Mutating a minibinder against the phosphatase SixA

The target is SixA, a putative bacterial phosphohistidine phosphatase: MIVRHAKSDWDNAGISDFDRPLNHRGFKSASEMAQRLHKKGIVPQYLLSSPALRARTTASIFAETLNLAGPSYNQSIYEANYPALLHIINNLPDAYQFVALFGHNPGLSDLLYNLTGQIYDMPTCAIAVVDFDIDSWKEVSGGTGNISYYDYPKNGD

The starting binder is a helical protein of 65 residues: MLSDEEFDELFAELLKAFFIVEKGYSEEKAKRLAQTIKNVFTAKQRRLFVKAYGPEFLKYLEALN

Here is the predicted structure of the unmutated complex.
Amino acid sequence: MIVRHAKSDWDNAGISDFDRPLNHRGFKSASEMAQRLHKKGIVPQYLLSSPALRARTTASIFAETLNLAGPSYNQSIYEANYPALLHIINNLPDAYQFVALFGHNPGLSDLLYNLTGQIYDMPTCAIAVVDFDIDSWKEVSGGTGNISYYDYPKNGD
Amino acid sequence: MLSDEEFDELFAELLKAFFIVEKGYSEEKAKRLAQTIKNVFTAKQRRLFVKAYGPEFLKYLEALN
Repeated sequence: MIVRHAKSDWDNAGISDFDRPLNHRGFKSASEMAQRLHKKGIVPQYLLSSPALRARTTASIFAETLNLAGPSYNQSIYEANYPALLHIINNLPDAYQFVALFGHNPGLSDLLYNLTGQIYDMPTCAIAVVDFDIDSWKEVSGGTGNISYYDYPKNGD
Repeated sequence: MLSDEEFDELFAELLKAFFIVEKGYSEEKAKRLAQTIKNVFTAKQRRLFVKAYGPEFLKYLEALN
């Protein structure tokens, strides 16, 4: 599962990019999208997030709503490109068959395209579930994935 | 002027009220989620949030009273 962090503001003077919080629409959208997953029974086993405040807040809302343990964090996800994200995926523990990755664009959109060959927009708090017919995360590579679920907030969050 | 502890309590109360009003969560569920989010923020990030968004979020506290 690939999730782009929920909405944050751009215009807050004196706040670094890493420290930008969700706005009220971002809190609402993260809660709504997590509830949609809960209603559909789409529940990952492990949550991995960028440590940027907007991403870790989104991931924590998902964890609480889905009754999961809090997310783990990996600094390498923050502003990662496709090769860096692929490397992180290739090093996931094989004990988990369903993992959620919370990150940023353009890296997540590029990851989705490279894994599936399909062009899907990743607006804030978009969710894409990508299925792989493989036995280990080490085998994840370009063209090995298929999208089985795609959703995003209706009002352009 | 608020202390760090007072900012942390205000931060948690604002989010709890938000989730009760906007998502219809029980007080217990909203409190737990608000505490989880509080622990995700650093003390500096909580102060920045309250200063920037506190007035906007105050309406949710008022809606509960």

The site on the target centers on a helical surface bearing Phe27 and Ile61. His24, Lys28, Ser31, Glu32 and Gln35 run along one helix, and Leu53, Arg56, Thr57, Ser60, Glu64 and Thr65 along another. Loops contribute Asp9, Asn12, Ile15, Pro21 and Asn23, with Asp19 nearby.

All structures and binding effects here come from computer modelling, and none has been measured. Each variant is built from and compared with the baseline, the best design so far. Mutations are always in the binder.

1. Phe49 and Tyr53 in helix 3 both rest on the target's Pro21. Phe49 also touches target Phe27, while Tyr53 touches target Asn23 and hydrogen-bonds to Asp9 and Asn12. True or false: Phe49→Met + Tyr53→Leu is predicted to outperform the baseline? False, it falls far short. The binder shifts, putting Met49 against target Leu53 and the binder's Leu53 against target Asn23, His24 and Phe27. The tyrosine's hydrogen bonds vanish, and helix 2 leaves target Ile61. The two rings probably hold the binder in register, though their contributions cannot be separated.

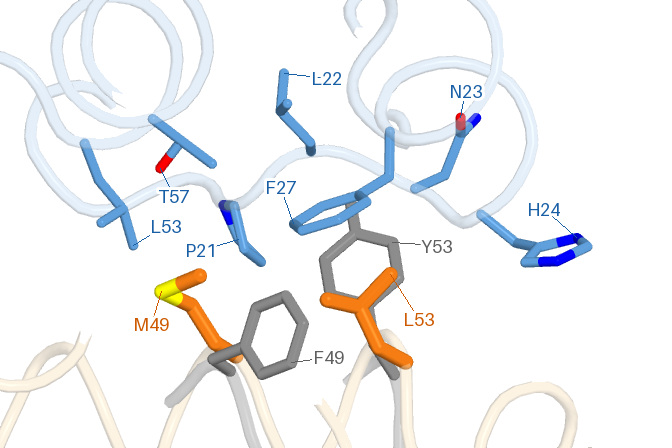
Phe49→Met + Tyr53→Leu near target Pro21, His24 and Phe27, with the old binder laid onto the new pose, old side chains gray, new ones orange and target residues blue. Here and below, any dashes link polar atoms that lie close in one sampled model; the text follows the consensus of the predictions, so the two can differ.

2. Phe57 in helix 3 lies against the target's His24 and Phe27. Does Phe57→Ile leave predicted affinity intact? No, it drops sharply, and the model finds no reliable binding arrangement. Isoleucine is hydrophobic too, but its short, branched shape probably cannot replace a flat ring against these aromatic neighbors.

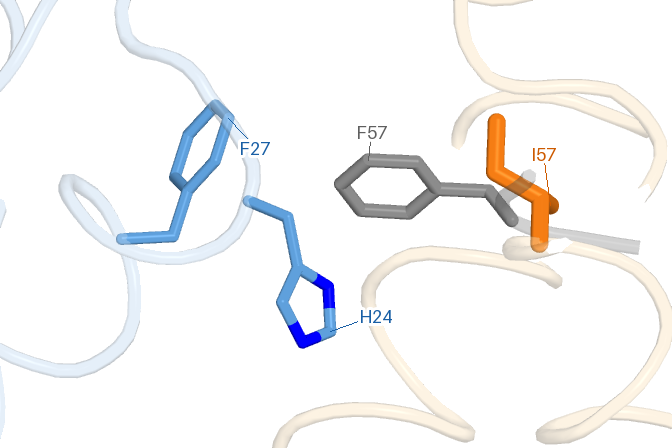
Phe57→Ile beside target His24 and Phe27.

3. Phe19 in helix 1 touches the target's Phe27, and Gln45 in helix 3 hydrogen-bonds to target Asp19 and Arg56. Does Phe19→Lys + Gln45→Met compromise modelled binding? Yes, severely, leaving the binder's placement uncertain. Lysine brings charge to a hydrophobic patch, and methionine cannot reproduce the amide's hydrogen bonds. Either could be responsible.

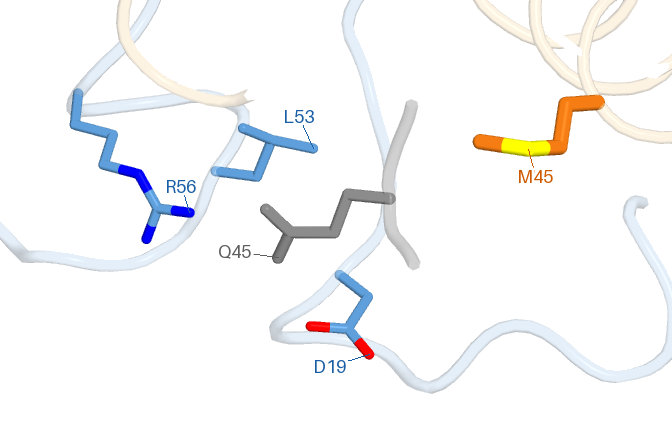
Gln45→Met near target Asp19, Leu53 and Arg56, with the variant laid onto the baseline's pose.

4. With Gln45 bridging the target's Asp19 and Arg56 and resting on its Leu53, how does Gln45→Asp look for predicted binding? Poor; binding deteriorates. Asp45 forms a salt bridge with target Arg56 but brings negative charge close to Asp19. A neutral amide probably fits better because it can partner both an acid and a base.

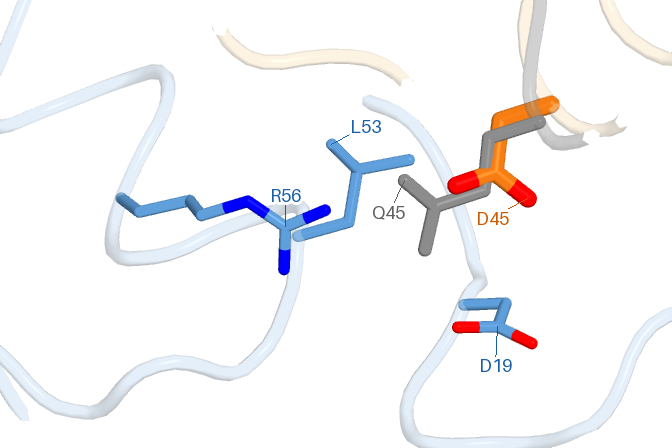
Gln45→Asp with target Asp19, Leu53 and Arg56.

5. Glu22 in helix 1 forms a salt bridge with the target's Lys28. Val40 in helix 2 sits on target Arg56 and Thr57, its backbone hydrogen-bonded to Arg56. Is a colleague right to expect weaker binding from Glu22→Lys + Val40→Arg? Yes, the prediction is far weaker, with no dependable docking. Each mutation puts positive charge where a basic target residue was the partner, so repulsion is plausible at either position.

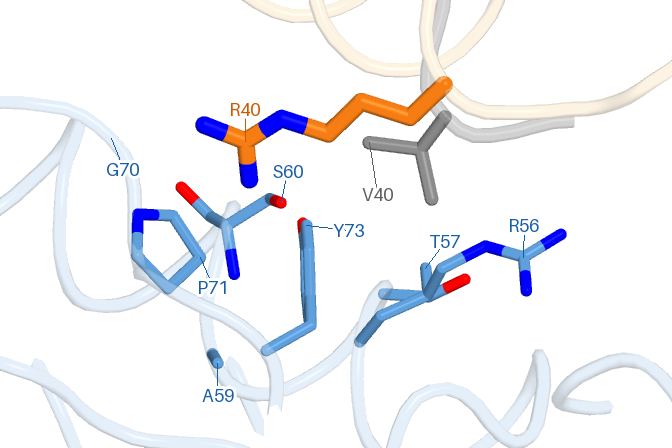
Val40→Arg near target Arg56, Thr57 and Ser60, with the variant laid onto the baseline's pose.

6. Lys23 in helix 1 touches the target's Ser31 and forms a salt bridge with its Glu32. True or false: Lys23→Glu would beat the baseline in the model? False, the two roughly tie, and Lys23 stays. Glu23 sits near the like charge of target Glu32 but hydrogen-bonds to Ser31 and Gln35, while the binder's Tyr25 gains a hydrogen bond to target Ser31. These bonds may offset the lost salt bridge.

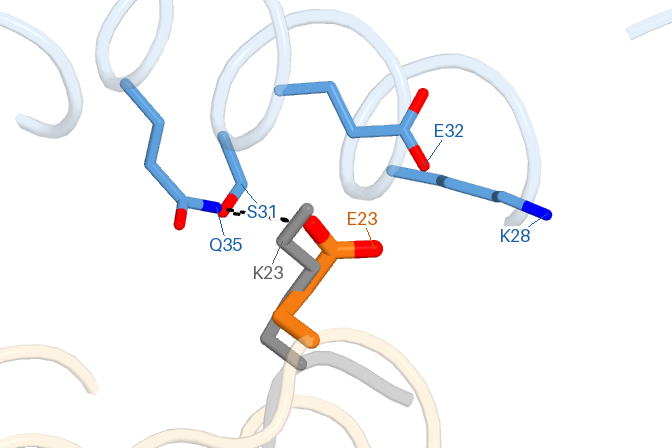
Lys23→Glu among target Lys28, Ser31, Glu32 and Gln35.

7. Phe19 contacts the target's Phe27, and Tyr53 reaches the target's Asp9, Asn12, Pro21 and Asn23. Does computed affinity survive Phe19→His + Tyr53→Asn? No, it falls steeply, and no convincing complex emerges. Histidine is more polar than phenylalanine, and asparagine lacks tyrosine's reach and broad face. Lost packing at either site could explain the result.

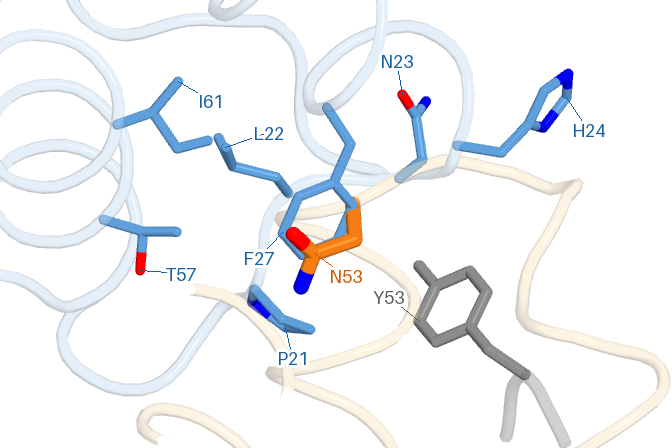
Tyr53→Asn near target Pro21, Asn23, His24 and Phe27, with the variant laid onto the baseline's pose.

8. Leu15 in helix 1 meets the target's Phe27, while Thr42, in the loop after helix 2, only grazes target Arg56. Does Leu15→Tyr + Thr42→Trp harm predicted binding? Yes, greatly, and the model cannot place the binder with confidence. Both replacements are bulky, so crowding at the interface or within the binder is a possible cause.

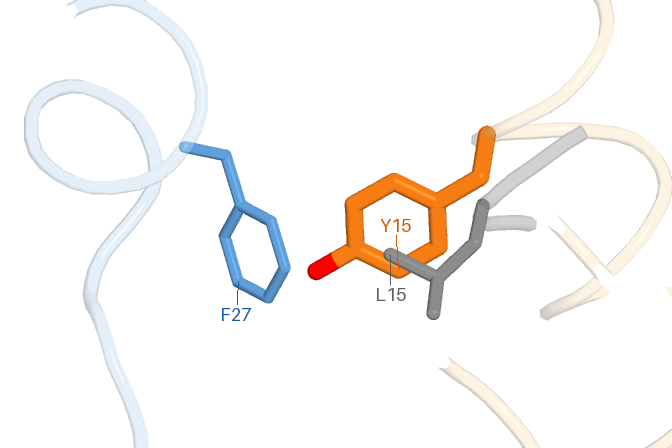
Leu15→Tyr beside target Phe27.

9. Ile37 in helix 2 lies against the target's Phe27 and Ile61. How does Ile37→Pro look in the model? Very poor; binding deteriorates badly and no clear pose remains. Proline lacks the backbone NH that a helix needs, so it probably distorts helix 2 where it meets the hydrophobic patch.

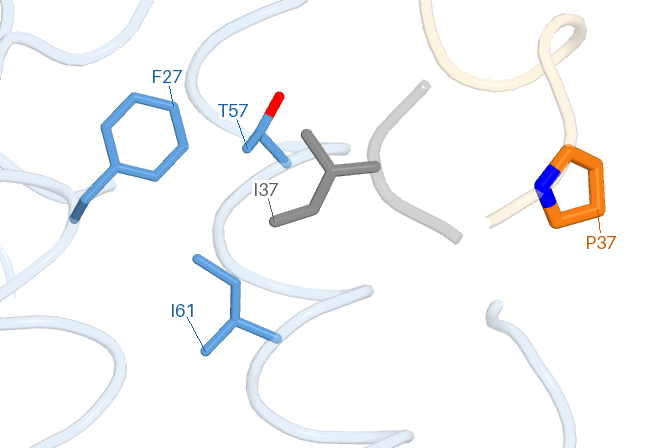
Ile37→Pro near target Phe27, Thr57 and Ile61, with the variant laid onto the baseline's pose.

10. Phe18 in helix 1 covers the target's His24, Phe27 and Lys28, and Leu48 in helix 3 touches target Ile15. Is it true that Phe18→Ala + Leu48→Tyr is predicted to bind more poorly? Yes, much more poorly. Ala18 makes no lasting contact, although Tyr48 spreads over target Asn12, Ile15 and Pro21. Losing the central ring is the likelier cause, but neither mutation is tested alone.

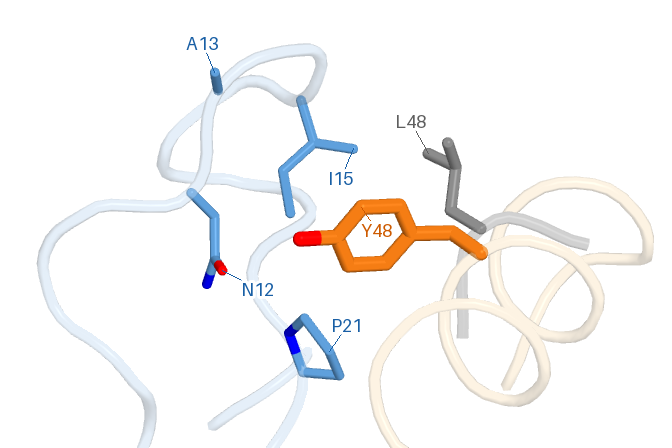
Leu48→Tyr with target Asn12, Ile15 and Pro21.

11. Leu15 and Ile37 both contact the target's Phe27, and Ile37 also meets its Ile61. True or false: Leu15→Met + Ile37→Val is predicted to outperform the baseline? True, and both mutations carry forward. Met15 and Val37 keep the same partners, so the contacts do not explain the gain. Flexible methionine, smaller valine or both may simply fit the patch more comfortably.

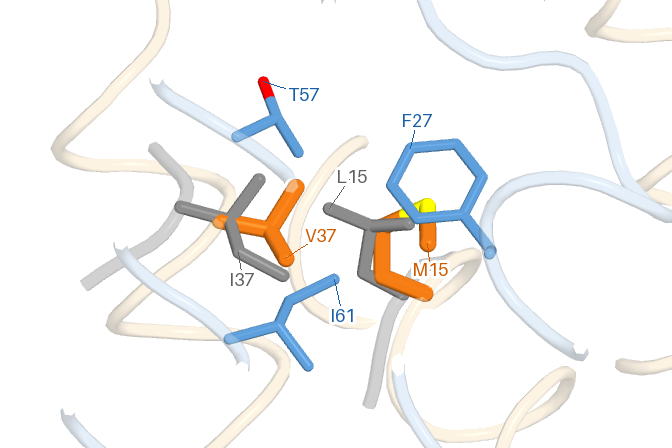
Leu15→Met + Ile37→Val around target Phe27, Thr57 and Ile61.

12. Lys23 lies by the target's Ser31 and pairs with its Glu32. Does Lys23→Arg leave modelled affinity unchanged? No, affinity actually increases, and Arg23 joins the baseline. It lies along target Lys28, Ser31 and Glu32 and hydrogen-bonds to Ser31, without the former salt bridge. Since glutamate was tolerated here, reach and hydrogen bonding probably matter more than charge.

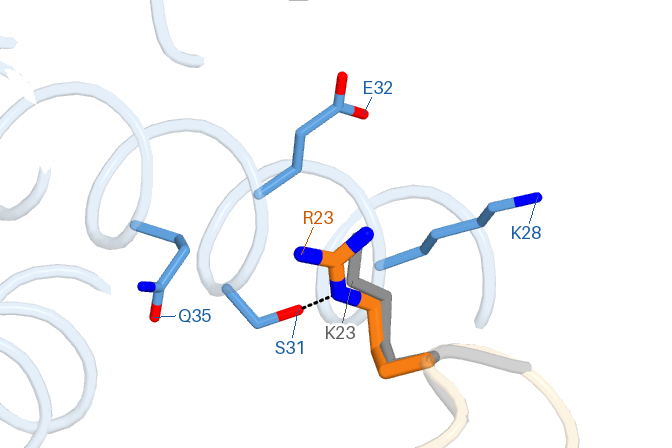
Lys23→Arg among target Lys28, Ser31, Glu32 and Gln35.

13. Ala52 in helix 3 just brushes the target's Asn12 and Ile15. Does Ala52→Asp compromise predicted binding? No, it about matches the baseline, which keeps Ala52. Asp52 is equally peripheral, although the binder's Phe41 gains contact with target Phe27. The charge is probably tolerated because it can stay in water.

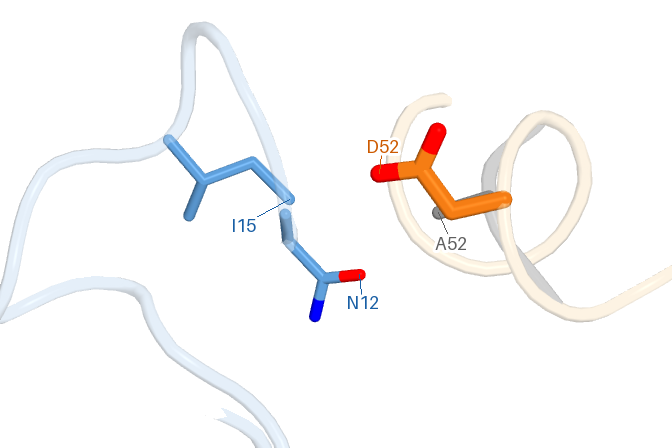
Ala52→Asp near target Asn12 and Ile15.

14. Phe18 rests on the target's His24, Phe27 and Lys28, and Leu33 in helix 2 on target Ile61 and Glu64. What is the binding forecast for Phe18→Tyr + Leu33→Phe? Unfavorable; binding weakens. Tyr18 hydrogen-bonds to the target backbone at His24 and Lys28, but the binder's Glu22 loses its salt bridge to Lys28. Phe33 contacts target Glu64 and Thr65 and leaves Ile61. The new hydrogen bonds apparently fail to repay these losses.

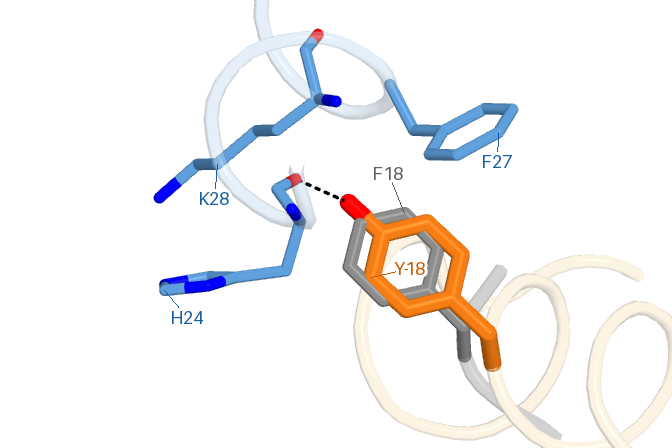
Phe18→Tyr with target His24, Phe27 and Lys28.

15. Arg23 spans the target's Lys28, Ser31 and Glu32. Would a colleague be right to expect poorer binding from Arg23→Val? Yes, the model agrees. Val23 touches only target Lys28, and the binder's Phe57 loses contact with target Phe27. Valine is probably too short and nonpolar for this spot, since lysine, glutamate and arginine all reach target Ser31.

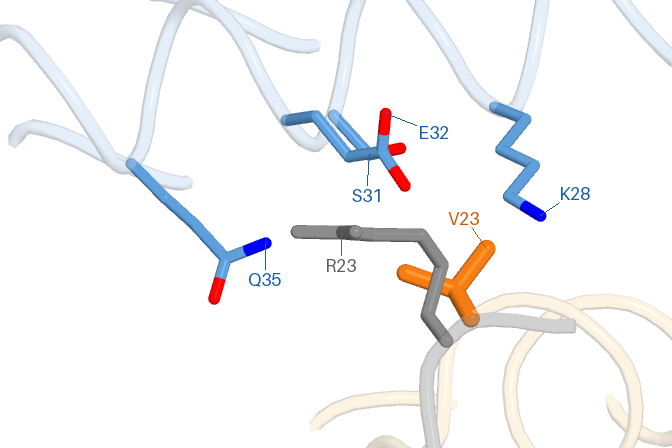
Arg23→Val near target Lys28, Ser31, Glu32 and Gln35.

16. Val40 sits on the target's Arg56 and Thr57, with a backbone hydrogen bond to Arg56. True or false: Val40→Pro would improve computed binding? False, it would underperform badly, with no trustworthy pose. Proline may reshape the end of helix 2 and displace the backbone that makes this bond.

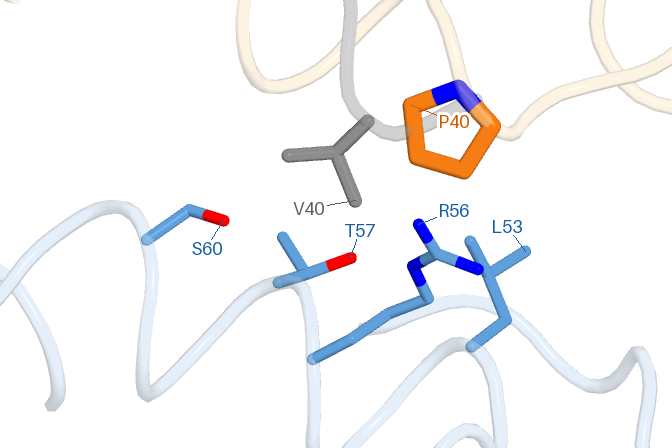
Val40→Pro near target Leu53, Arg56, Thr57 and Ser60.

17. Leu48 rests on the target's Ile15, while Ala52 skims its Asn12 and Ile15. Does Leu48→Gln + Ala52→Asp preserve predicted affinity? It raises it, and both mutations enter the baseline. Gln48 still touches target Ile15, Asp52 stays peripheral, and the binder's Phe41 reaches target Phe27. Asp52 alone gave that same Phe41 contact and only a tie, so the gain probably comes from Gln48 or the pairing. The contacts do not show why, though polar side chains may suit this edge.

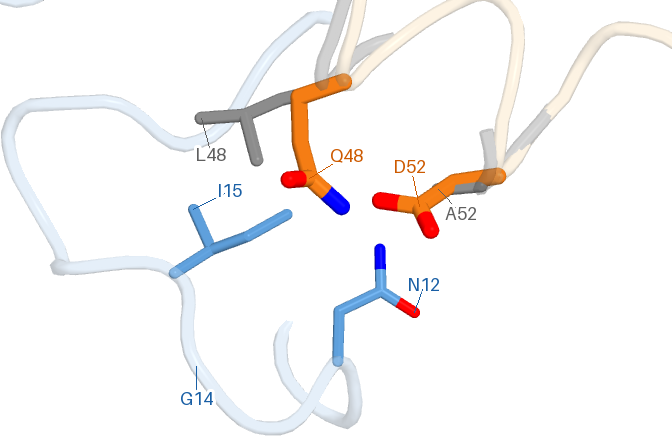
Leu48→Gln + Ala52→Asp beside target Asn12, Gly14 and Ile15.

18. Phe19 now makes only glancing contact with the target's Phe27 and Ser31. Does Phe19→Lys compromise modelled binding? Yes, drastically, and the binder has no well-defined placement. Such light contact does not explain so large a loss. The ring may support the binder's own core or shield the hydrophobic patch, which would also fit the earlier losses in variants carrying Lys19 or His19.

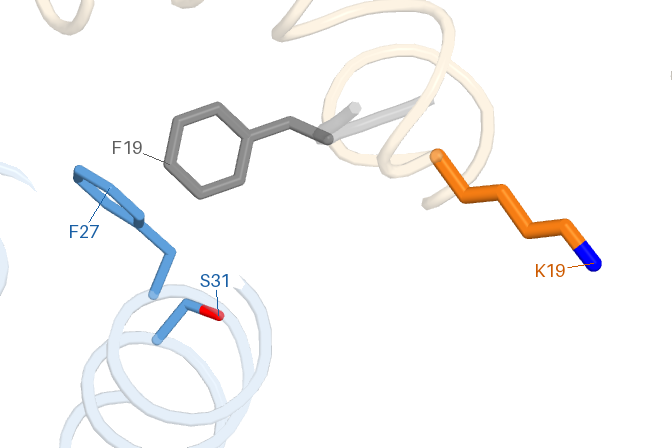
Phe19→Lys near target Phe27 and Ser31, with the variant laid onto the baseline's pose.

19. In helix 2, Lys29 grazes the target's Gln35, and Leu33 lies on target Ile61 and Glu64. How does Lys29→Tyr + Leu33→Lys look for predicted binding? Very poor; binding falls far below the baseline. Tyr29 hardly reaches target Glu64 and Thr65. Lys33 gains a salt bridge to Glu64 and a hydrogen bond to Thr65 but leaves Ile61. Phe33 also lost that contact, so covering Ile61 may matter, although both variants carry a second mutation.

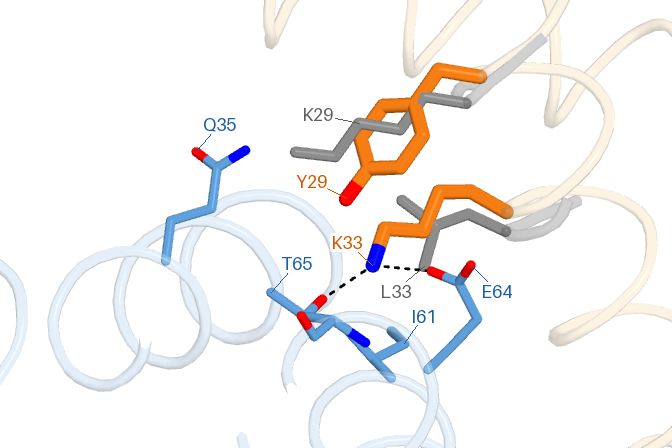
Lys29→Tyr + Leu33→Lys near target Gln35, Ile61, Glu64 and Thr65.

The best design overall is variant 17, which carries Leu15→Met + Lys23→Arg + Ile37→Val + Leu48→Gln + Ala52→Asp. It has a confidently modelled interface and is predicted to bind far better than the starting binder.

Its sequence is: MLSDEEFDELFAELMKAFFIVERGYSEEKAKRLAQTVKNVFTAKQRRQFVKDYGPEFLKYLEALN

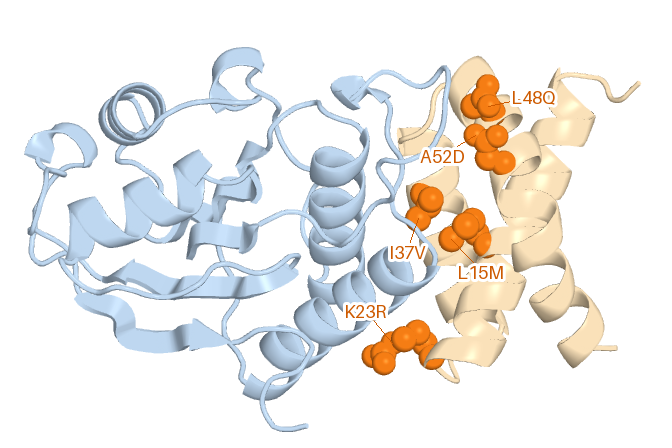
The final complex, with the target pale blue, the binder pale orange and the side chains that differ from the start shown as orange spheres.

What, then, does this target want from a binder? The predictions favor a hydrophobic cradle around its Phe27, built from the binder's aromatic Phe18, Phe41, Phe49 and Phe57 and aliphatic Met15 and Val37, with Phe19 kept alongside. Leu33 and Val37 cover target Ile61. Of these, only Phe19, position 37 and Phe57 are probed by single mutations, so the case for the others is less direct.

Around that center, the predictions favor polar groups matched to their neighbors: neutral Gln45 between target Asp19 and Arg56, Tyr53 reaching target Asp9 and Asn12, and Glu22 facing target Lys28. Position 23 suits a long hydrogen-bonding side chain, with arginine the best of those tried, and the edge at 48 and 52 suits glutamine paired with aspartate.

They disfavor proline at 37 or 40, lysine at 19, aspartate at 45, valine at 23 and replacing the central rings with smaller side chains. A new salt bridge or hydrogen bond does not guarantee better predicted binding, especially when it comes with repulsion or lost hydrophobic packing.